Q: The starting design is a nanobody against a putative CheY-like response regulator receiver from Bradyrhizobium.

Target: MAGPMRANDRARILIVEDDPLIGFDLAVELEHAGFAVVGVAPSVAKALTLFEQHGCDLAILDVNLGRETSAPIASMLAAAHVPFIGVTGYLVDQCPPEFSAVPLLSKPFQTTRLVAELRRQLSTQS

Starting design: QVQLVESGGGLVQPGGSLRLSCVASGFNRKTLAQRHGGWFRQAPGKEREGLSLITGVGVEETSYSDSVKGRFTISRDNAKNTVYLQMNSLKPEDTAVYYCVAQNPGTPRILFYWGQGTQVTVSS

Co-folded model of the target and the binder:
């Protein structure tokens, strides 16, 4: 039904972030802001598993996950027509091309900026 | 009904130490050890700040924010279903209400369980 939103119709967010505390803090902040967090994945392998099991309406991808990038997740989400935003601590020209057409927030970023971007992305999808 | 209860807060002088405890009850057959446990704090007029996390599923890992790294230590006693935060070298800036939080990883939606908070006041 495309009618009025119910109170439990929260947008479902997948977080891909290798630092456990950063991921935990983001999950807490997003739940407070009215989103439902389906999971926090520290690696490409875990992110693929969580996406296959639960899906999501939008994802937040830390570009660098330590010894790997999140580029494979970005490619899969693009193929599945699932929007995502990137976050990075590096210069923009060092980001994989899979992030060239999506919003990219530099670390450190304010939670309010992240939430605003998530809502912008979700509104263009409805 | 899931309950998290913090204890160990109070008034302490700068440079002092406190040990916070978070005892969980009401989890079915699973213990707090099978969940991620963490500590947050909130000072008056400031945003809630994540301090530390101890992971529950898989290999146990600990993480700390830069503001407390080297001074605070998170630990867990699985037999007592308790998570601790050892706070050393306390500063007036550490004055806040401290909250314990638990998270169920691997569910279709992450669920958070919060304690009621315990006051920590650091003043000379």
């Amino acid at each position: 039904m495309a009618g009025p939103m119910r109170a439990n119709d929260r947008a479902r967010i997948l977080i891909v972030e290798d630092d456990p505390l950063i991921g935990f803090d983001l999950a807490v902040e997003l739940e407070h802001a009215g989103f439902a967090v389906v999971g926090v994945a520290p690696s490409v392998a875990k992110a693929l598993t969580l996406f296959e099991q639960h899906g999501c309406d939008l994802a937040i991808l830390d570009v660098n996950l330590g010894r790997e990038t999140s580029a494979p997740i970005a490619s899969m989400l693009a193929a599945a027509h699932v929007p995502f935003i990137g976050v990075t601590g590096y210069l923009v020209d060092q980001c994989p091309p899979e992030f060239s057409a999506v919003p990219l927030l530099s670390k450190p970023f304010q939670t309010t900026r992240l939430v605003a971007e998530l809502r912008r992305q979700l509104s263009t999808q409805s | 009904q899931v309950q998290l209860v913090e204890s160990g807060g109070g008034l302490v002088q700068p440079g002092g130490s406190l040990r916070l405890s978070c005892v969980a009850s009401g989890f079915n057959r699973k213990t707090l050890a099978q969940r991620h446990g963490g500590w947050f704090r909130q000072a008056p007029g400031k945003e809630r700040e994540g301090l530390s996390l101890i992971t529950g599923v898989g290999v146990e890992e600990t993480s700390y924010s830069d503001s407390v790294k080297g001074r605070f230590t998170i630990s867990r006693d699985n037999a007592k279903n308790t998570v601790y935060l050892q706070m050393n070298s306390l500063k007036p800036e550490d004055t806040a209400v401290y909250y314990c939080v638990a998270q169920n990883p691997g569910t279709p939606r992450i669920l958070f369980y919060w304690g009621q908070g315990t006051q920590v006041t650091v003043s000379s």

How does it sit?

A: Every structure and binding outcome here comes from a prediction model rather than a measurement. Numbering runs sequentially along each chain, with no antibody scheme.

The binder's Phe40, Leu53, Val101, Gln103 and Phe112 surround Phe24 on a target helix, while Phe40, Phe112 and Trp114 cover the target's nearby Val28. In CDR3, Ile110 makes a backbone-to-backbone hydrogen bond with target Val37, and Arg109 forms a salt bridge with target Glu31. This design is the current lead.

Q: Where does the design with R109G and I110L land relative to the current lead?

A: Below it in predicted binding, so neither change is kept. Binder Arg109 lies against target Arg10 and Ala36 besides pairing with Glu31, and Ile110 rests on Val37 and Gly39. The variant has no reliable pose, and this comparison cannot separate the changes.

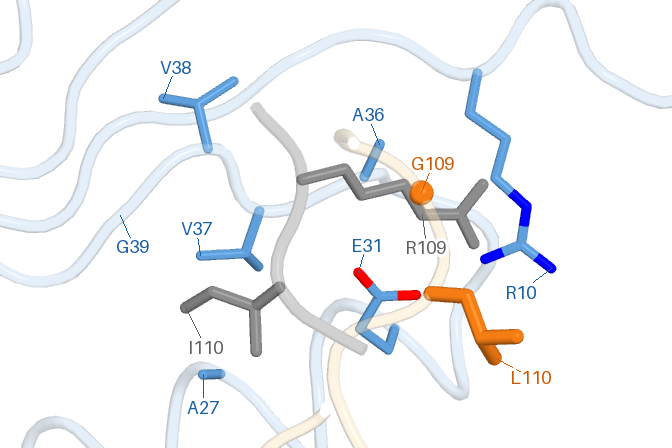
R109G and I110L are laid onto the earlier pose, with old side chains gray, new ones orange, and target residues including Arg10, Glu31 and Val37 blue. These views use one predicted model apiece and draw its polar contacts as dashes; the description keeps to bonds found in a majority of the models.

Q: Is the T107V design a weaker or stronger partner for the target?

A: Apparently neither, by prediction, and the lead stays. Threonine and valine at this CDR3 position both only graze target His54, so trading a hydroxyl for a methyl probably matters little.

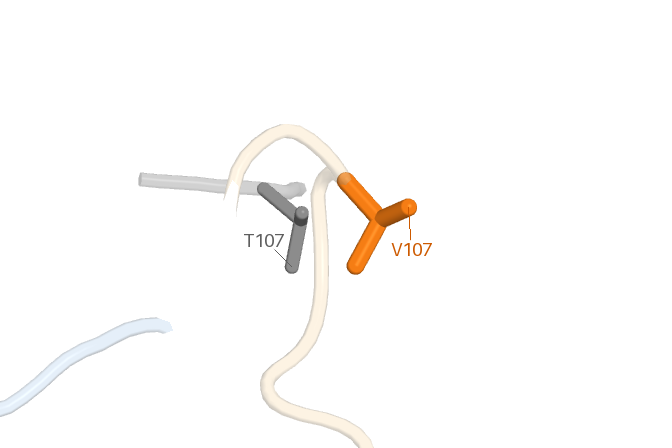
T107V is shown with no target residue close enough to draw.

Q: Would R109G alone be considered an affinity-maturing change?

A: No, it erodes predicted affinity and is dropped. Glycine removes the side chain that reaches target Arg10, Ala36 and Glu31, and no dependable pose emerges. Lost contact and a floppier CDR3 could both contribute.

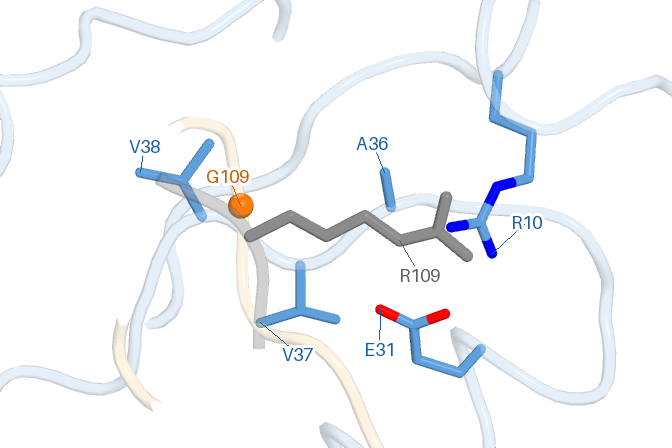
R109G is shown near target Arg10, Glu31 and Ala36.

Q: Is the effect of V101E on affinity positive, negative, or null?

A: Strongly negative in the prediction, so valine stays. Val101, at the base of the binder's CDR3, touches target Phe24, whereas the glutamate variant finds no clear placement. Burying a charge beside that aromatic ring would probably be costly.

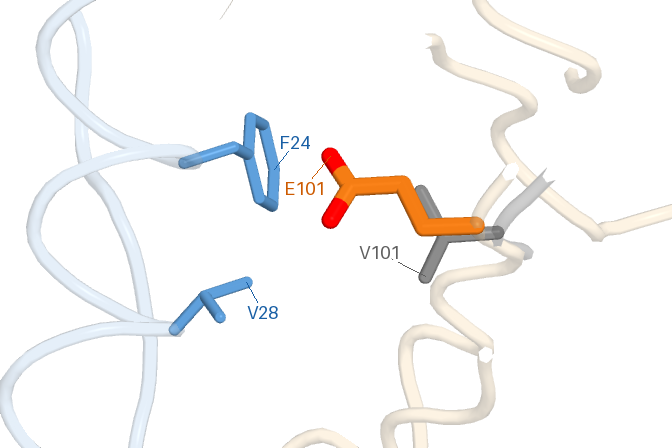
V101E is shown with target Phe24 and Val28.

Q: Weaker or stronger: the binder with L53V and V101Y?

A: Much weaker, as modelled, and both are discarded. Leu53 in CDR2 spans target Pro20, Leu21 and Phe24, and binder Val101 meets that same ring. Valine may fall short while tyrosine crowds the site, but with no settled pose and both changed together, the cause is uncertain.

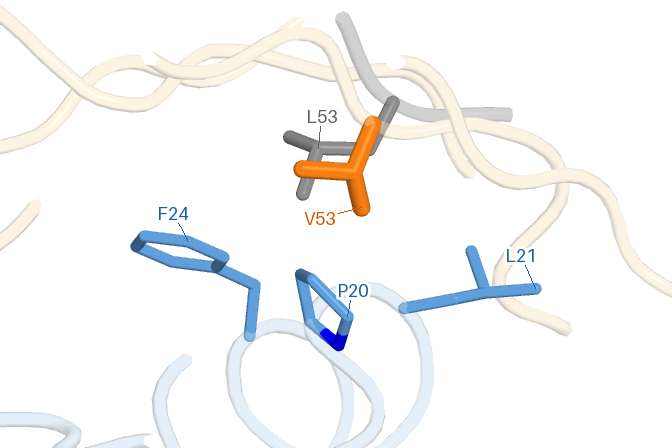
L53V is shown with target Pro20, Leu21 and Phe24.

Q: If I110L and F112H were the only differences from the current lead, would binding remain the same?

A: No, it is predicted to fall sharply, so the lead holds. Binder Ile110 lies along target Val37 and Gly39, while Phe112 covers Phe24, Ala27, Val28 and Glu31. The variant cannot be placed reliably. Polar histidine may suit that largely nonpolar patch poorly, though its effect is not isolated.

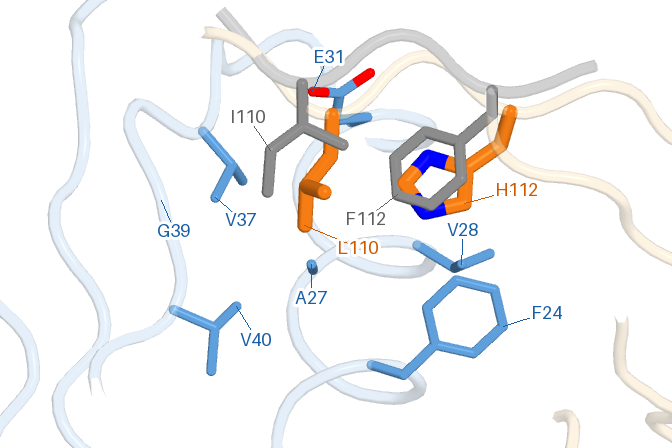
I110L and F112H are shown with target Phe24, Val28, Glu31, Val37 and Gly39.

Q: Where does the F112A design land relative to the current lead?

A: Far below it in computed binding, and phenylalanine stays. Alanine lacks the ring that stretches across the target helix from Phe24 to Glu31, and the pose becomes uncertain. That suggests this CDR3 position needs a broad hydrophobic surface.

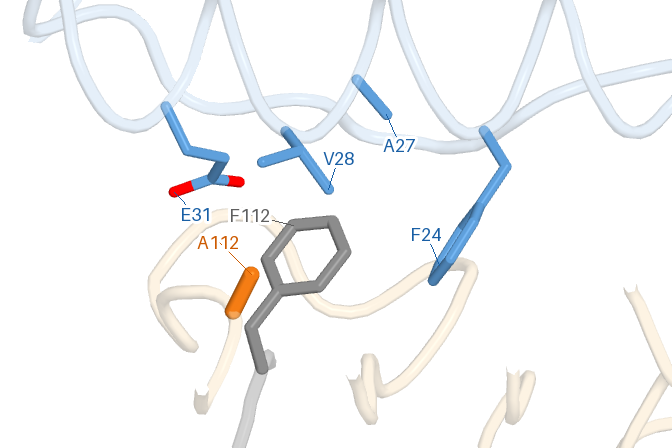
F112A is shown with target Phe24, Ala27, Val28 and Glu31.

Q: Is the P108D design a weaker or stronger partner?

A: Stronger, it appears from the prediction, and it becomes the current lead. Pro108 in CDR3 leans on target His54, whereas Asp108 makes a backbone hydrogen bond with target Arg12. Elsewhere, binder Arg48 gains a salt bridge with target Glu29 and contact with His32, while binder Leu53 loses target Leu21 and binder Phe112 loses Phe24. Removing proline may let the loop resettle, and a negative charge plausibly suits Arg12.

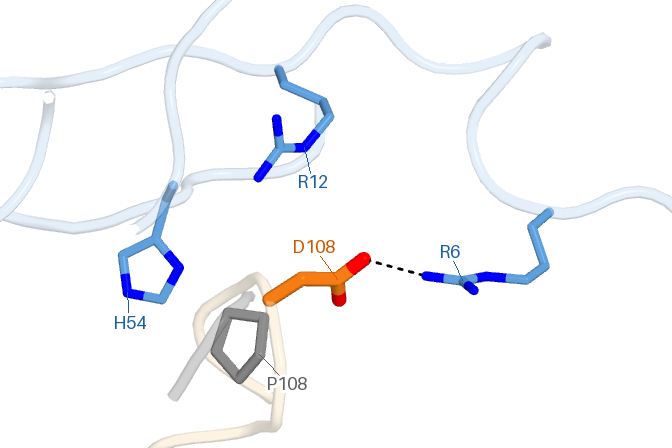
P108D is shown with target Arg6, Arg12 and His54.

Q: Would I110L, added to that lead, be an affinity-maturing change?

A: Yes, it matures predicted affinity and is carried forward with P108D. Both residues hold the backbone hydrogen bond with target Val37 and touch Gly39. Leucine also nestles against Val37, which isoleucine no longer does in the P108D design, so its different branching may fit this loop better. The earlier losing pairs evidently did not rule it out.

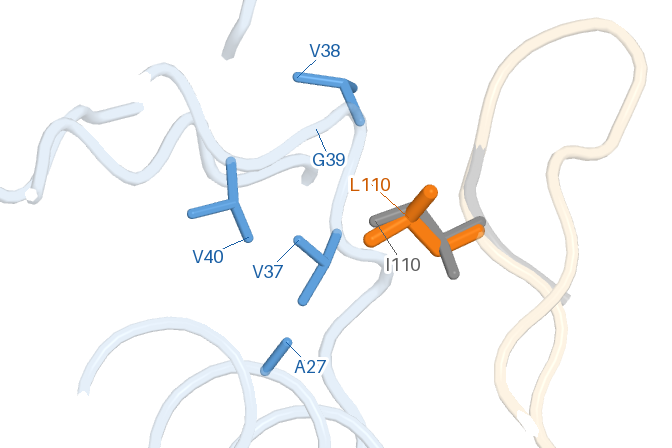
I110L is shown with target Ala27, Val37, Val38, Gly39 and Val40.

Q: Is the effect of H36D positive, negative, or null?

A: Negative for expected affinity, so histidine stays. Neither residue at this CDR1 position touches the target consistently, and the contacts do not explain the loss.

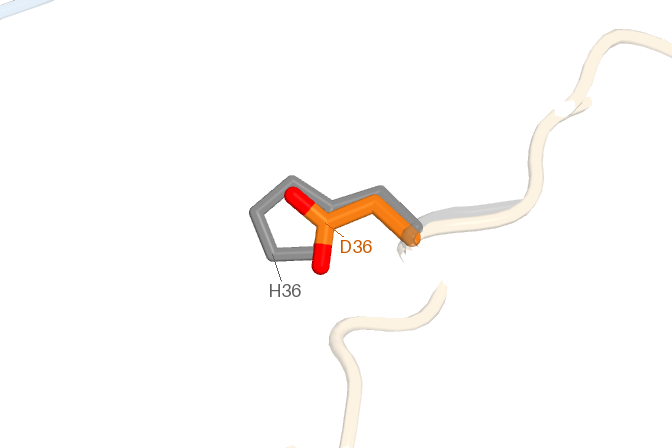
H36D is shown with no target residue near enough to draw.

Q: Weaker or stronger: the binder with R109G and F112H?

A: Much weaker by prediction, and neither is kept. Binder Gly109 gives up target Ala36 and only brushes Val37. His112 still meets target Ala27, Val28 and Glu31, even adding a hydrogen bond to Glu31. However, binder Asp108 loses its bond with target Arg12, and binder Arg48 loses its packing against Glu29 and His32. A new hydrogen bond need not mean a better interface.

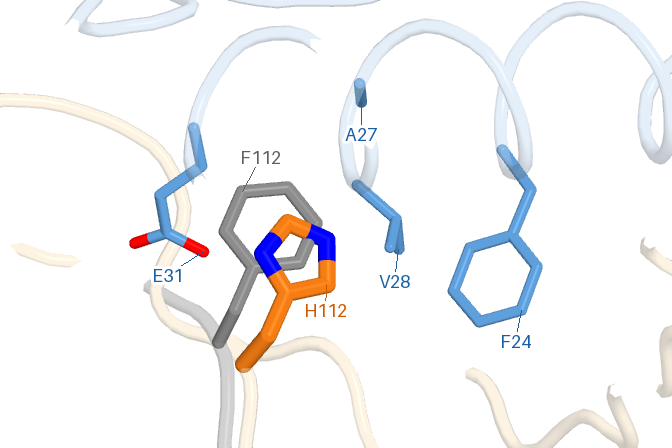
F112H is shown with target Phe24, Ala27, Val28 and Glu31.

Q: If R109G were the only difference from the current lead, would binding remain the same?

A: No, modelled binding drops steeply, so the lead stands. Again the contact with target Ala36 gives way to a faint touch on Val37, and binder Asp108 loses its bond with target Arg12. Those losses therefore do not require F112H. Glycine may loosen the loop enough to unseat its neighbour.

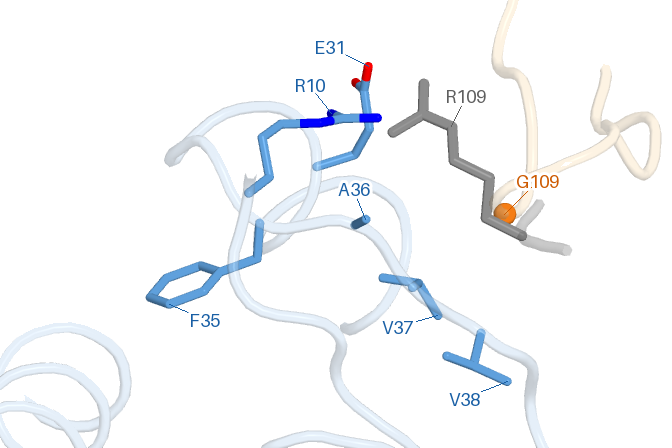
R109G is shown with target Arg10, Glu31, Ala36 and Val37.

Q: Where does the G38F design land relative to the current lead?

A: Far below it in predicted binding, and glycine stays. Gly38 in the binder's CDR1 only skims target Phe24, and phenylalanine leaves no trustworthy pose. There is probably no room for another ring here.

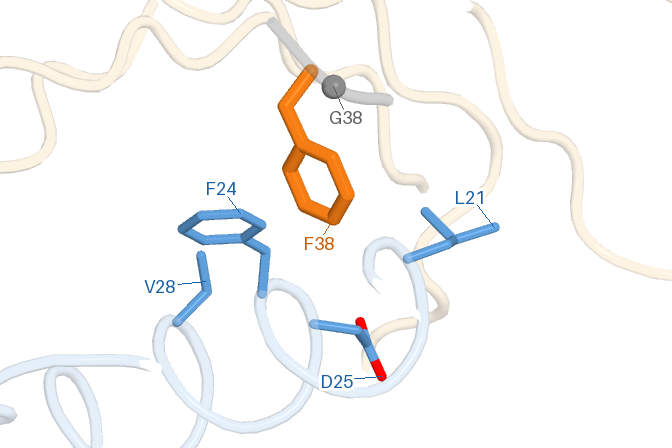
G38F is shown with target Leu21, Phe24, Asp25 and Val28.

Q: Is the design with G38Y and T107H a weaker or stronger partner?

A: Far weaker, the prediction suggests, so both are dropped. Binder Gly38 and Thr107 make glancing contact with target Phe24 and His54 respectively, and the variant has no clear placement. Crowding by tyrosine would agree with G38F, although T107H could contribute.

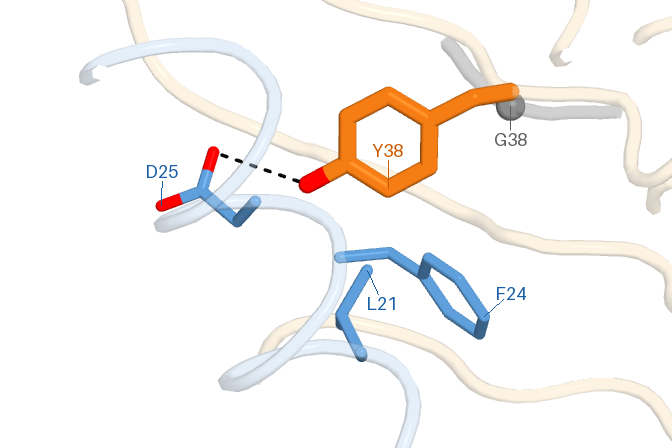
G38Y is shown with target Leu21, Phe24 and Asp25.

Q: Would D108K count as an affinity-maturing change?

A: No, it erodes computed affinity, and aspartate stays. The backbone hydrogen bond with target Arg12 survives, so the likely difference is charge, with lysine repelling the arginine that aspartate attracts.

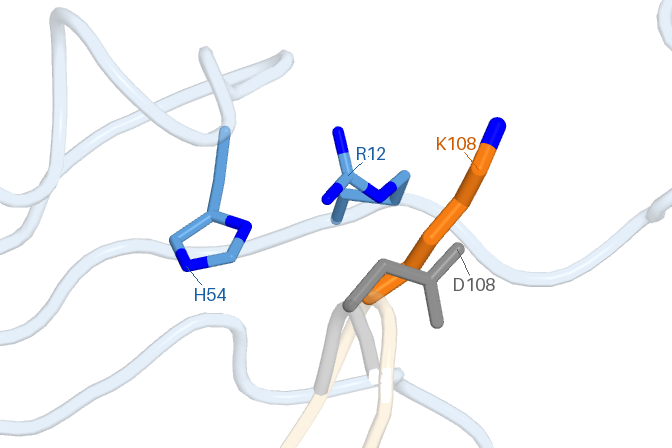
D108K is shown with target Arg12 and His54.

Q: Is the combined effect of R35Q and R109Y positive, negative, or null?

A: Positive for predicted affinity, making this the current lead. Binder position 35, in CDR1, has no lasting target contact before or after. Tyr109 keeps arginine's contact with target Ala36 while removing a positive charge close to target Arg10. Retaining bulk without that repulsion could explain why it fares differently from glycine, but neither change is tested alone.

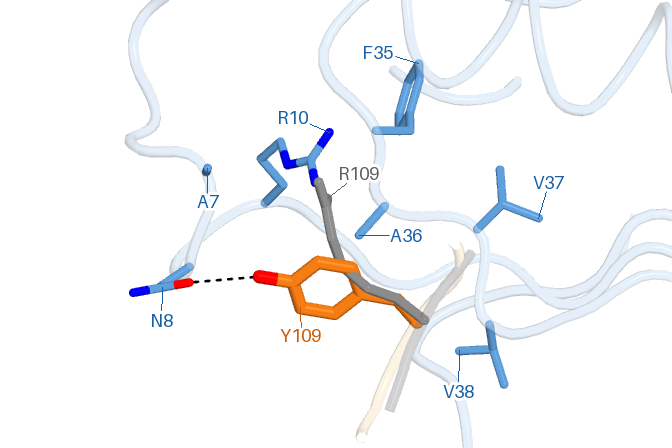
R109Y is shown with target Arg10, Phe35, Ala36 and Val37.

Q: Which design is best overall?

A: The one carrying R35Q, P108D, R109Y and I110L. It is predicted to bind far better than the start, with a well-defined interface.

Final design: QVQLVESGGGLVQPGGSLRLSCVASGFNRKTLAQQHGGWFRQAPGKEREGLSLITGVGVEETSYSDSVKGRFTISRDNAKNTVYLQMNSLKPEDTAVYYCVAQNPGTDYLLFYWGQGTQVTVSS

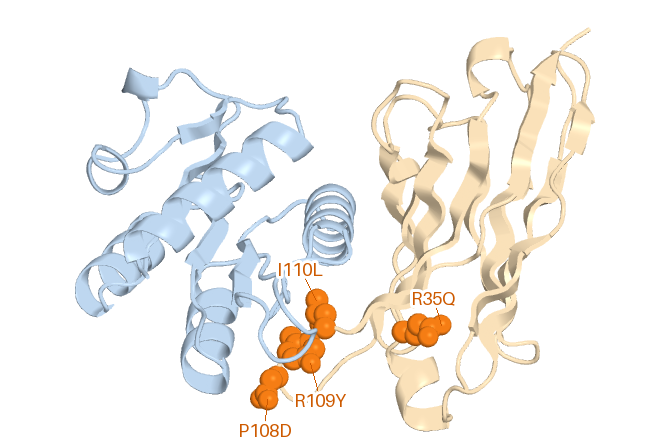
The final complex shows the target in pale blue and the binder in pale orange, with the R35Q, P108D, R109Y and I110L side chains as orange spheres.

Q: What does this target want from a binder?

A: The predictions favor a mostly hydrophobic face over the helix bearing target Phe24 and Val28, supplied by binder Phe40, Leu53, Val101, Gln103, Phe112 and Trp114. Beside it, binder Arg48 pairs with target Glu29.

In CDR3, they favor aspartate at 108 near target Arg12, a substantial side chain at 109 against Ala36, and leucine at 110 with its backbone bonded to Val37. Uncharged tyrosine does well at 109, at least alongside R35Q.

They disfavor glycine at binder position 109, lysine at 108, glutamate at 101, aspartate at 36, aromatic bulk at 38, and stripping the ring from Phe112.